Side-chain preferences of a nanobody directed at a bacterial DUF2442 protein

The target, a bacterial DUF2442 domain-containing protein, had the sequence: MTKSRGKQLVICVDNEGYEVSLEKRKIYVSLRDPAAEKLDMLRIVDESGEDYLYPKTFFREIALPLAVKRAVLAA

The starting binder, a nanobody of 125 residues, had the sequence: DVQLVESGGGLVQAGGSLRLSCAASGFTYEIKQEYWGRQAPGKGREWVSGIKWKGGKTAYASSVKGRFTISRDNAKNTLYLQMNNLKPEDTALYYCAKQVSYDDDDSGYYSLQYWGQGTQVTVSS

Here is the predicted structure of the unmutated complex.
């Protein structure tokens, strides 16, 4: 059983069709999901608080200093 | 054990219609969402349409919105994609995929996603 440390921050740049679940320009937590990534999907904790798979093209990765990343994840 | 089988593809003239089906069997986990993707030769995968299990919310890629309709028949455990007003640029291998629930609070999330082999759609001009 592998404990995930692969939380990643992404910013939503497209939310067509999912406007209730995702807000454009908002940061979301992406959970590491290699199988989904093979199909060009990301596992995202959306506005519902649950994880769902979304098209990779809806997001851009954010390169943040570690201290900032930790602060965002702790909030 | 778990199987997803797409059908309904074929050769069709531009402006025509097809309905794709994705029959599912062997699933023991609760389905969270389902989606259709496609891949044209020499191109990357493109998400086409999705449907969330809770609330039945649907979403479409801008390239197909207004022409394609995703739906689900829970009694038959079958996902559909109705494709109308087809264009040559819709030519691709179409596949269905399902995300299922799996949660282990001490170990984090595990990926439980299944996908089919796909059905070919070819739209002639």
């Amino acid at each position: 059983m592998t404990k995930s440390r692969g939380k990643q921050l992404v910013i939503c740049v497209d939310n067509e069709g999912y406007e209730v679940s995702l807000e454009k320009r908002k940061i979301y937590v992406s959970l590491r999901d290699p199988a989904a990534e093979k199909l060009d999907m990301l596992r995202i904790v959306d506005e519902s608080g649950e994880d769902y798979l979304y098209p990779k093209t809806f997001f851009r990765e954010i390169a943040l200093p570690l201290a900032v990343k930790r602060a965002v994840l702790a909030a | 054990d778990v199987q997803l089988v797409e059908s309904g593809g074929g050769l069709v003239q531009a402006g025509g219609s097809l309905r794709l089906s994705c029959a599912a069997s062997g699933f023991t986990y609760e389905i969270k969402q389902e989606y259709w993707g496609r891949q044209a030769p020499g191109k990357g995968r493109e998400w086409v349409s999705g449907i969330k299990w809770k609330g039945g919310k649907t979403a479409y890629a801008s390239s197909v919105k207004g022409r394609f309709t995703i739906s689900r028949d829970n009694a038959k455990n079958t996902l559909y994609l109705q494709m109308n007003n087809l264009k040559p640029e819709d030519t691709a291998l179409y596949y269905c995929a399902k995300q299922v629930s799996y949660d282990d609070d001490d170990s984090g999330y595990y990926s439980l996603q299944y996908w089919g082999q796909g059905t070919q759609v070819t739209v002639s001009s």

The site centred on target strand residues Glu50 to Pro55, which offered acidic groups, hydrophobic side chains and exposed backbone. It extended to a target loop bearing Glu16, Gly17 and Tyr18, and to target Leu39, Met41 and Phe58, which met the nanobody framework. Residues are numbered sequentially along each chain, without an antibody scheme. All structures and binding effects were predicted by computation, and none was measured. Each variant was compared with the best design so far, the incumbent.

Trial 1 put tyrosine in place of both binder Lys52, in CDR2, and Gln113, in CDR3. The predicted effect was negative. Lys52 had lain against target Tyr18 and Tyr52, hydrogen-bonded to Ser21 and Tyr54, and formed a salt bridge with Asp46, while Gln113 had touched target Leu53. The variant could not be placed reliably, and either mutation might have been responsible.

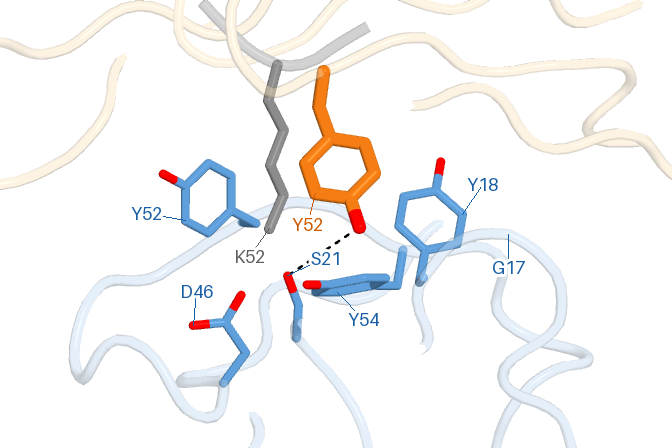
Tyrosine (orange) in place of binder Lys52 (gray), with target Tyr18, Ser21, Asp46, Tyr52 and Tyr54 in blue. In every panel, a dashed line is a polar contact in that particular model; the text counts only contacts that most of the models share.

Trial 2 tested leucine in place of binder Lys52 alone, and it came out behind in the prediction. Its binding geometry was uncertain, but leucine cannot supply the lysine's hydrogen bonds or salt bridge, a loss that apparently went uncompensated in this background.

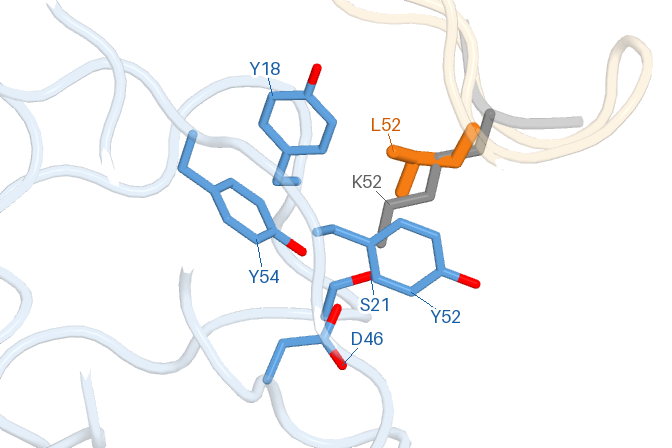
Leucine in place of binder Lys52, with target Tyr18, Ser21, Asp46 and Tyr54.

Trial 3 combined tyrosine in place of binder Lys32, in CDR1, with serine in place of Tyr110, in CDR3. The pair was expected to reduce affinity greatly. Lys32 had engaged target Asp51 through both a salt bridge and a hydrogen bond to its backbone, and had rested on target Tyr52. Tyr110 had only grazed target Arg43. No dependable model emerged, although the lost positive charge was a plausible cause.

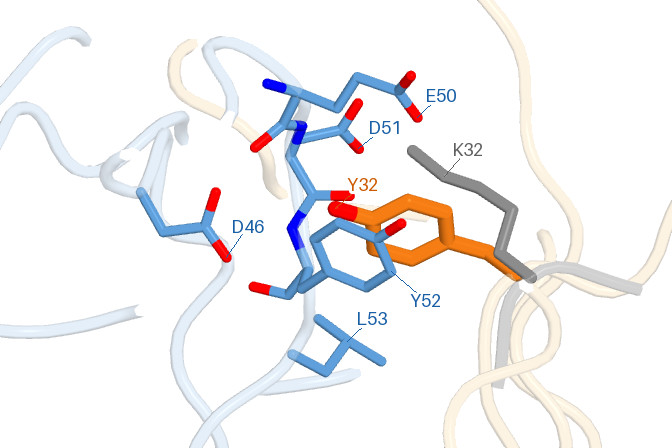
Tyrosine in place of binder Lys32, overlaid on the earlier pose, with target Glu50, Asp51 and Tyr52.

In trial 4, arginine in place of binder Tyr109 left the prediction essentially unchanged, and the incumbent stayed. Neither residue at this CDR3 position made lasting contact with the target, which probably explained the tolerance.

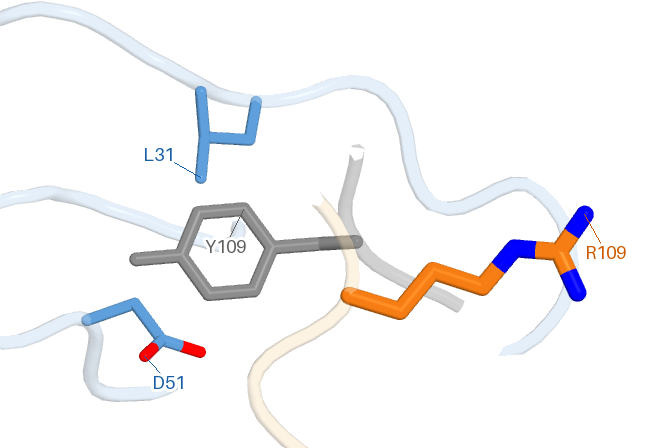
Arginine in place of binder Tyr109, with target Leu31 and Asp51.

Trial 5 paired leucine in place of binder Lys52 with glutamate in place of Gln113, and the predicted effect was strongly negative. Since leucine alone had cost less, glutamate appeared to add a penalty. A negative charge may have been unwelcome beside hydrophobic target Leu53, but the new contacts could not be established.

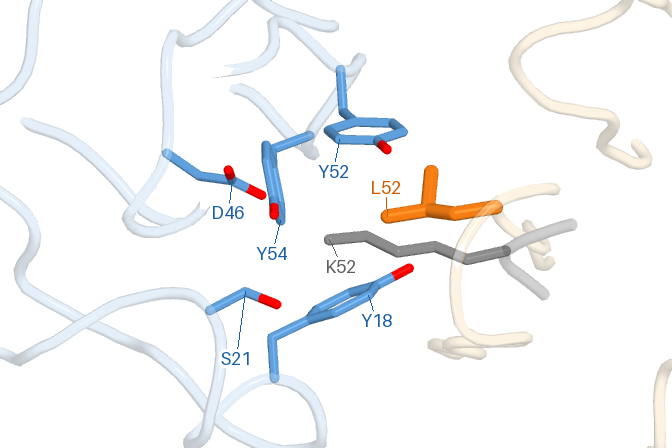
Leucine in place of binder Lys52, with target Tyr18, Asp46 and Tyr52.

Trial 6, with tyrosine in place of both binder Lys32 and Asp104, came out far behind in the prediction. Asp104, in CDR3, had held no steady contact, and the variant's placement was unclear. Suspicion again fell on losing the lysine's pairing with target Asp51, although that mutation was never tested alone.

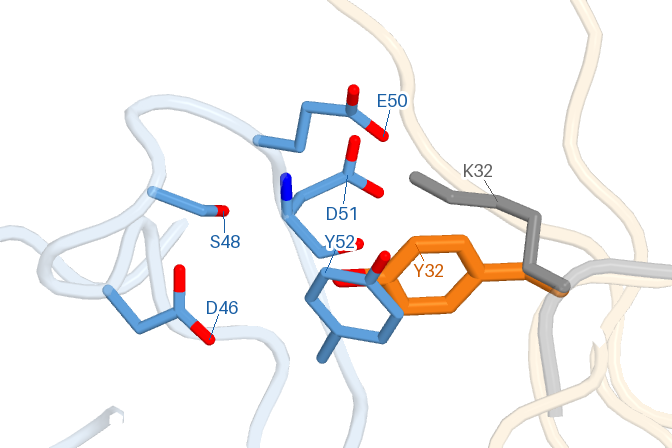
Tyrosine in place of binder Lys32, overlaid on the earlier pose, with target Asp46, Glu50 and Asp51.

Trial 7 introduced phenylalanine in place of binder Gly50, in CDR2, and isoleucine in place of Tyr110. These were expected to reduce affinity. The original residues had only brushed target Tyr18 and Arg43, respectively. A large ring may not have fitted where glycine sat, but no trustworthy structure was available to confirm crowding.

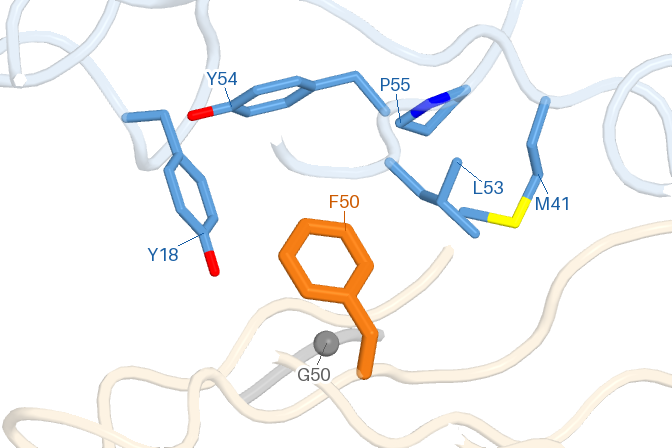
Phenylalanine in place of binder Gly50, with target Tyr18, Met41 and Pro55.

For trial 8, isoleucine in place of binder Gln33, the predicted effect was strongly negative. This CDR1 glutamine had hydrogen-bonded to the backbone of target Leu53, which a hydrocarbon side chain cannot do. Although the new arrangement was unresolved, the single mutation suggested that this bond helped anchor the binder to the strand.

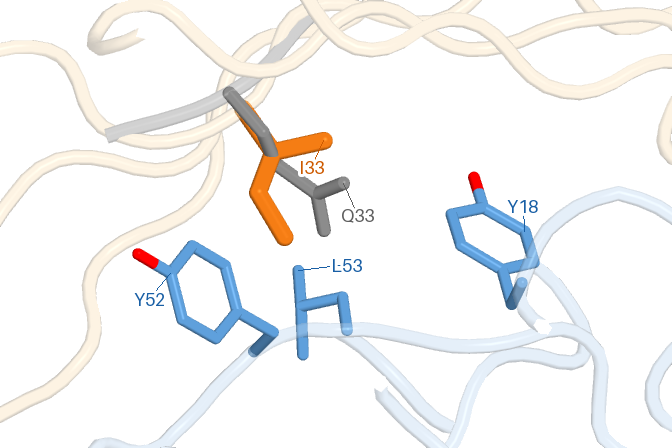
Isoleucine in place of binder Gln33, overlaid on the earlier pose, with target Tyr18, Tyr52 and Leu53.

Trial 9 combined leucine in place of binder Lys52 with serine in place of Lys57, both in CDR2. It came out far ahead in the prediction and became the incumbent. Leu52 gave up the lysine's polar bonds and nestled among target Tyr18, Tyr52 and Tyr54. Ser57 lay against target Tyr18, whereas Lys57 had scarcely reached Val20. The backbone of binder Gly50 gained a hydrogen bond to target Tyr18, and binder Gln99 exchanged its contact with target Tyr52 and its bond to the Leu53 backbone for a hydrogen bond to Arg43. Since leucine alone had been unfavourable, serine made the difference in this background, perhaps because a smaller side chain let CDR2 settle onto the aromatic patch. Serine was not tested without leucine.

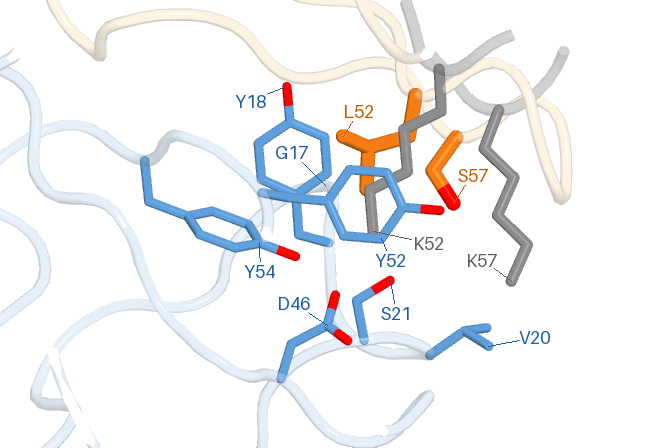
Leucine and serine in place of binder Lys52 and Lys57, with target Tyr18, Val20, Tyr52 and Tyr54.

Trial 10 put phenylalanine in place of binder Gln33 and leucine in place of Gln113, a combination expected to reduce affinity sharply. Both glutamines had contacted target Leu53, with Gln33 also bonding to its backbone and touching target Tyr52. The complex was modelled too uncertainly to interpret, but the result was consistent with a need for that hydrogen bond.

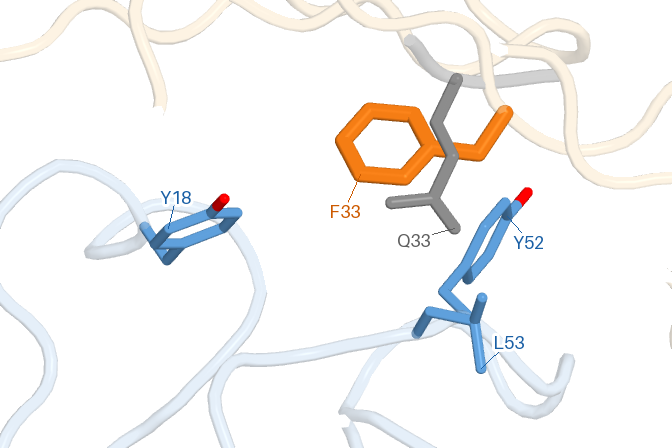
Phenylalanine in place of binder Gln33, with target Tyr18, Tyr52 and Leu53.

In trial 11, lysine in place of binder Ser57 and tyrosine in place of Asp106 had a strongly negative predicted effect. Ser57 had rested on target Tyr18, while Asp106, in CDR3, had no persistent target partner. The returning lysine was the likelier cause, echoing trial 2, though the accompanying mutation and an unreliable pose left this open.

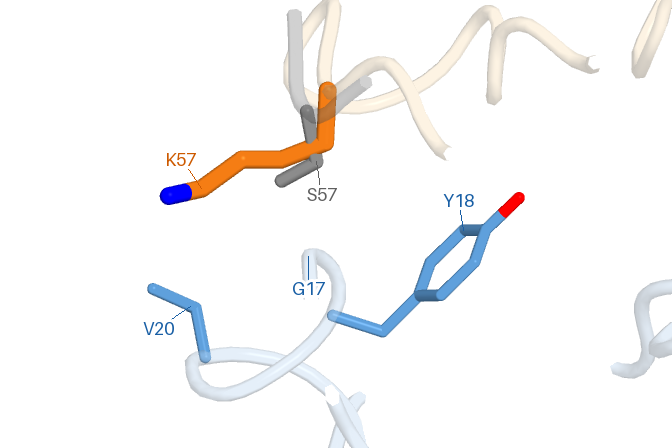
Lysine in place of binder Ser57, with target Gly17, Tyr18 and Val20.

Trial 12, with asparagine in place of binder Lys32 and valine in place of Gln33, came out far behind in the prediction. The original residues had both touched target Tyr52 and had bonded to the target backbone at Asp51 and Leu53, respectively. The replacements' contacts were undetermined, but asparagine may have been too short, and valine's side chain cannot form hydrogen bonds.

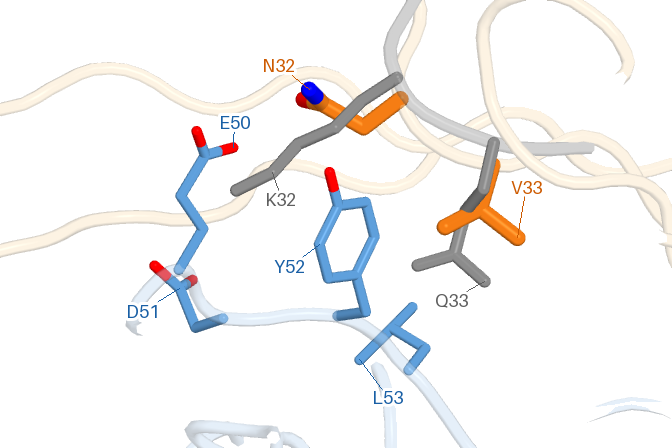
Asparagine and valine in place of binder Lys32 and Gln33, overlaid on the earlier pose, with target Asp51, Tyr52 and Leu53.

Trial 13 tested arginine in place of binder Lys32. It was expected to enhance affinity and was carried forward. In the incumbent, the lysine had touched target Tyr52 and bonded to the Asp51 backbone, but had no longer formed a salt bridge. Arginine kept both contacts, lay along target Glu50 and made salt bridges to Glu50 and Asp51, probably because its broad guanidinium group could span both acids. Meanwhile, binder Gln99 left target Arg43 and recovered its earlier strand contacts, and binder Gln33 lost touch with target Tyr52.

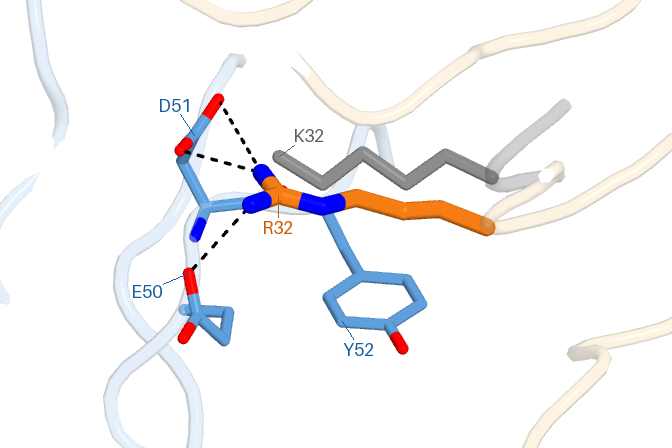
Arginine in place of binder Lys32, with target Glu50, Asp51 and Tyr52.

In trial 14, aspartate in place of binder Tyr110 came out about level in the prediction and was not adopted. The tyrosine had by then been resting on target Leu31 and Arg43. Aspartate instead made backbone-mediated hydrogen bonds with target Asp51, bringing two negative charges close together, while binder Tyr109 gained contacts with target Arg32, Asp33 and Arg43. The gains and losses seemed to cancel.

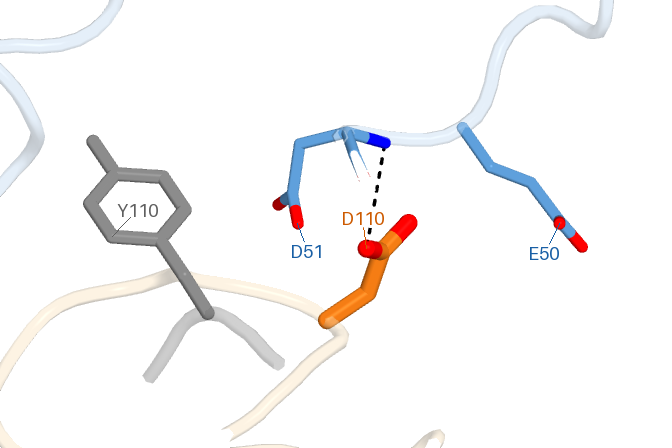
Aspartate in place of binder Tyr110, with the earlier binder overlaid on the new pose beside target Glu50 and Asp51.

Trial 15 put tyrosine in place of binder Leu52, and the predicted effect was strongly negative. Leucine had fitted against target Tyr18 and Tyr52. No credible pose was obtained for the variant, but the larger, more rigid side chain may have overfilled this space, which would also agree with trial 1.

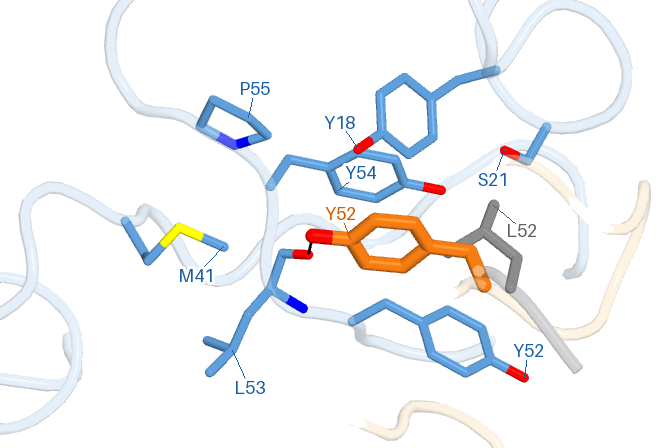
Tyrosine in place of binder Leu52, with target Tyr18, Ser21, Tyr52 and Tyr54.

Trial 16 introduced isoleucine in place of binder Gly50 and methionine in place of Ala59, together expected to reduce affinity greatly. The Gly50 backbone had bonded to target Tyr18, and Ala59 had sat against target Gly17 and Tyr18. Added bulk may have pushed CDR2 off this loop, although the geometry was uncertain and neither mutation was isolated.

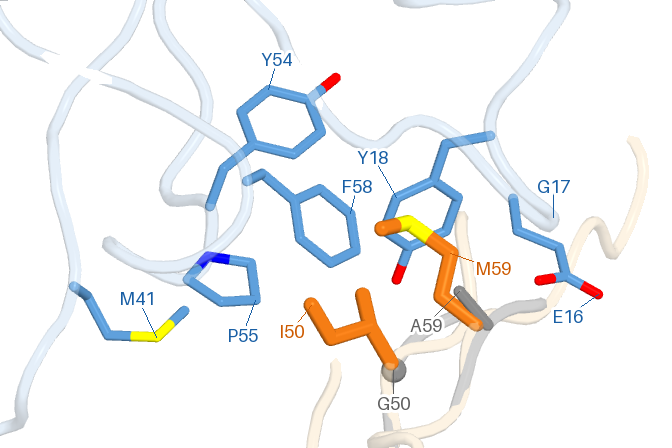
Isoleucine and methionine in place of binder Gly50 and Ala59, overlaid on the earlier pose, with target Gly17, Tyr18 and Pro55.

The best design overall was that of trial 13, carrying arginine in place of Lys32, leucine in place of Lys52 and serine in place of Lys57. It came out far ahead of the start in the prediction, and its interface was modelled with moderate confidence.

Its sequence was: DVQLVESGGGLVQAGGSLRLSCAASGFTYEIRQEYWGRQAPGKGREWVSGILWKGGSTAYASSVKGRFTISRDNAKNTLYLQMNNLKPEDTALYYCAKQVSYDDDDSGYYSLQYWGQGTQVTVSS

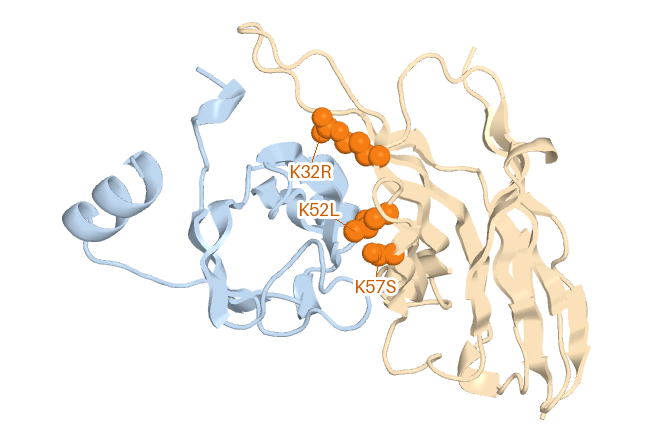
The final complex, with the target in pale blue, the binder in pale orange and the side chains differing from the start as orange spheres.

Taken together, the predictions favoured a binder that met the target strand with long polar side chains. Arginine at binder position 32 paired with target Glu50 and Asp51, while glutamines at 33 and 99 hydrogen-bonded to the strand backbone. Around target Tyr18, they favoured a compact CDR2, with leucine at 52 provided that serine occupied 57, and with the small Gly50 and Ala59 retained. Positions that were never varied supported the modelled interface: binder Tyr35, Arg45, Trp47 and Trp115 covered the hydrophobic surface of target Leu39, Met41, Pro55 and Phe58, binder Lys65 paired with target Glu16, and binder Ser111 bonded to target Arg43 and Asp51.

Binder positions 109 and 110 each tolerated a charged replacement without predicted gain. The clearest choices to avoid were isoleucine at 33, tyrosine at 52, and leucine at 52 while lysine remained at 57. On the weaker evidence of paired mutations, the predictions also disfavoured a neutral residue at 32, other hydrophobic residues at 33, bulk at 50 or 59, and an acid at 113.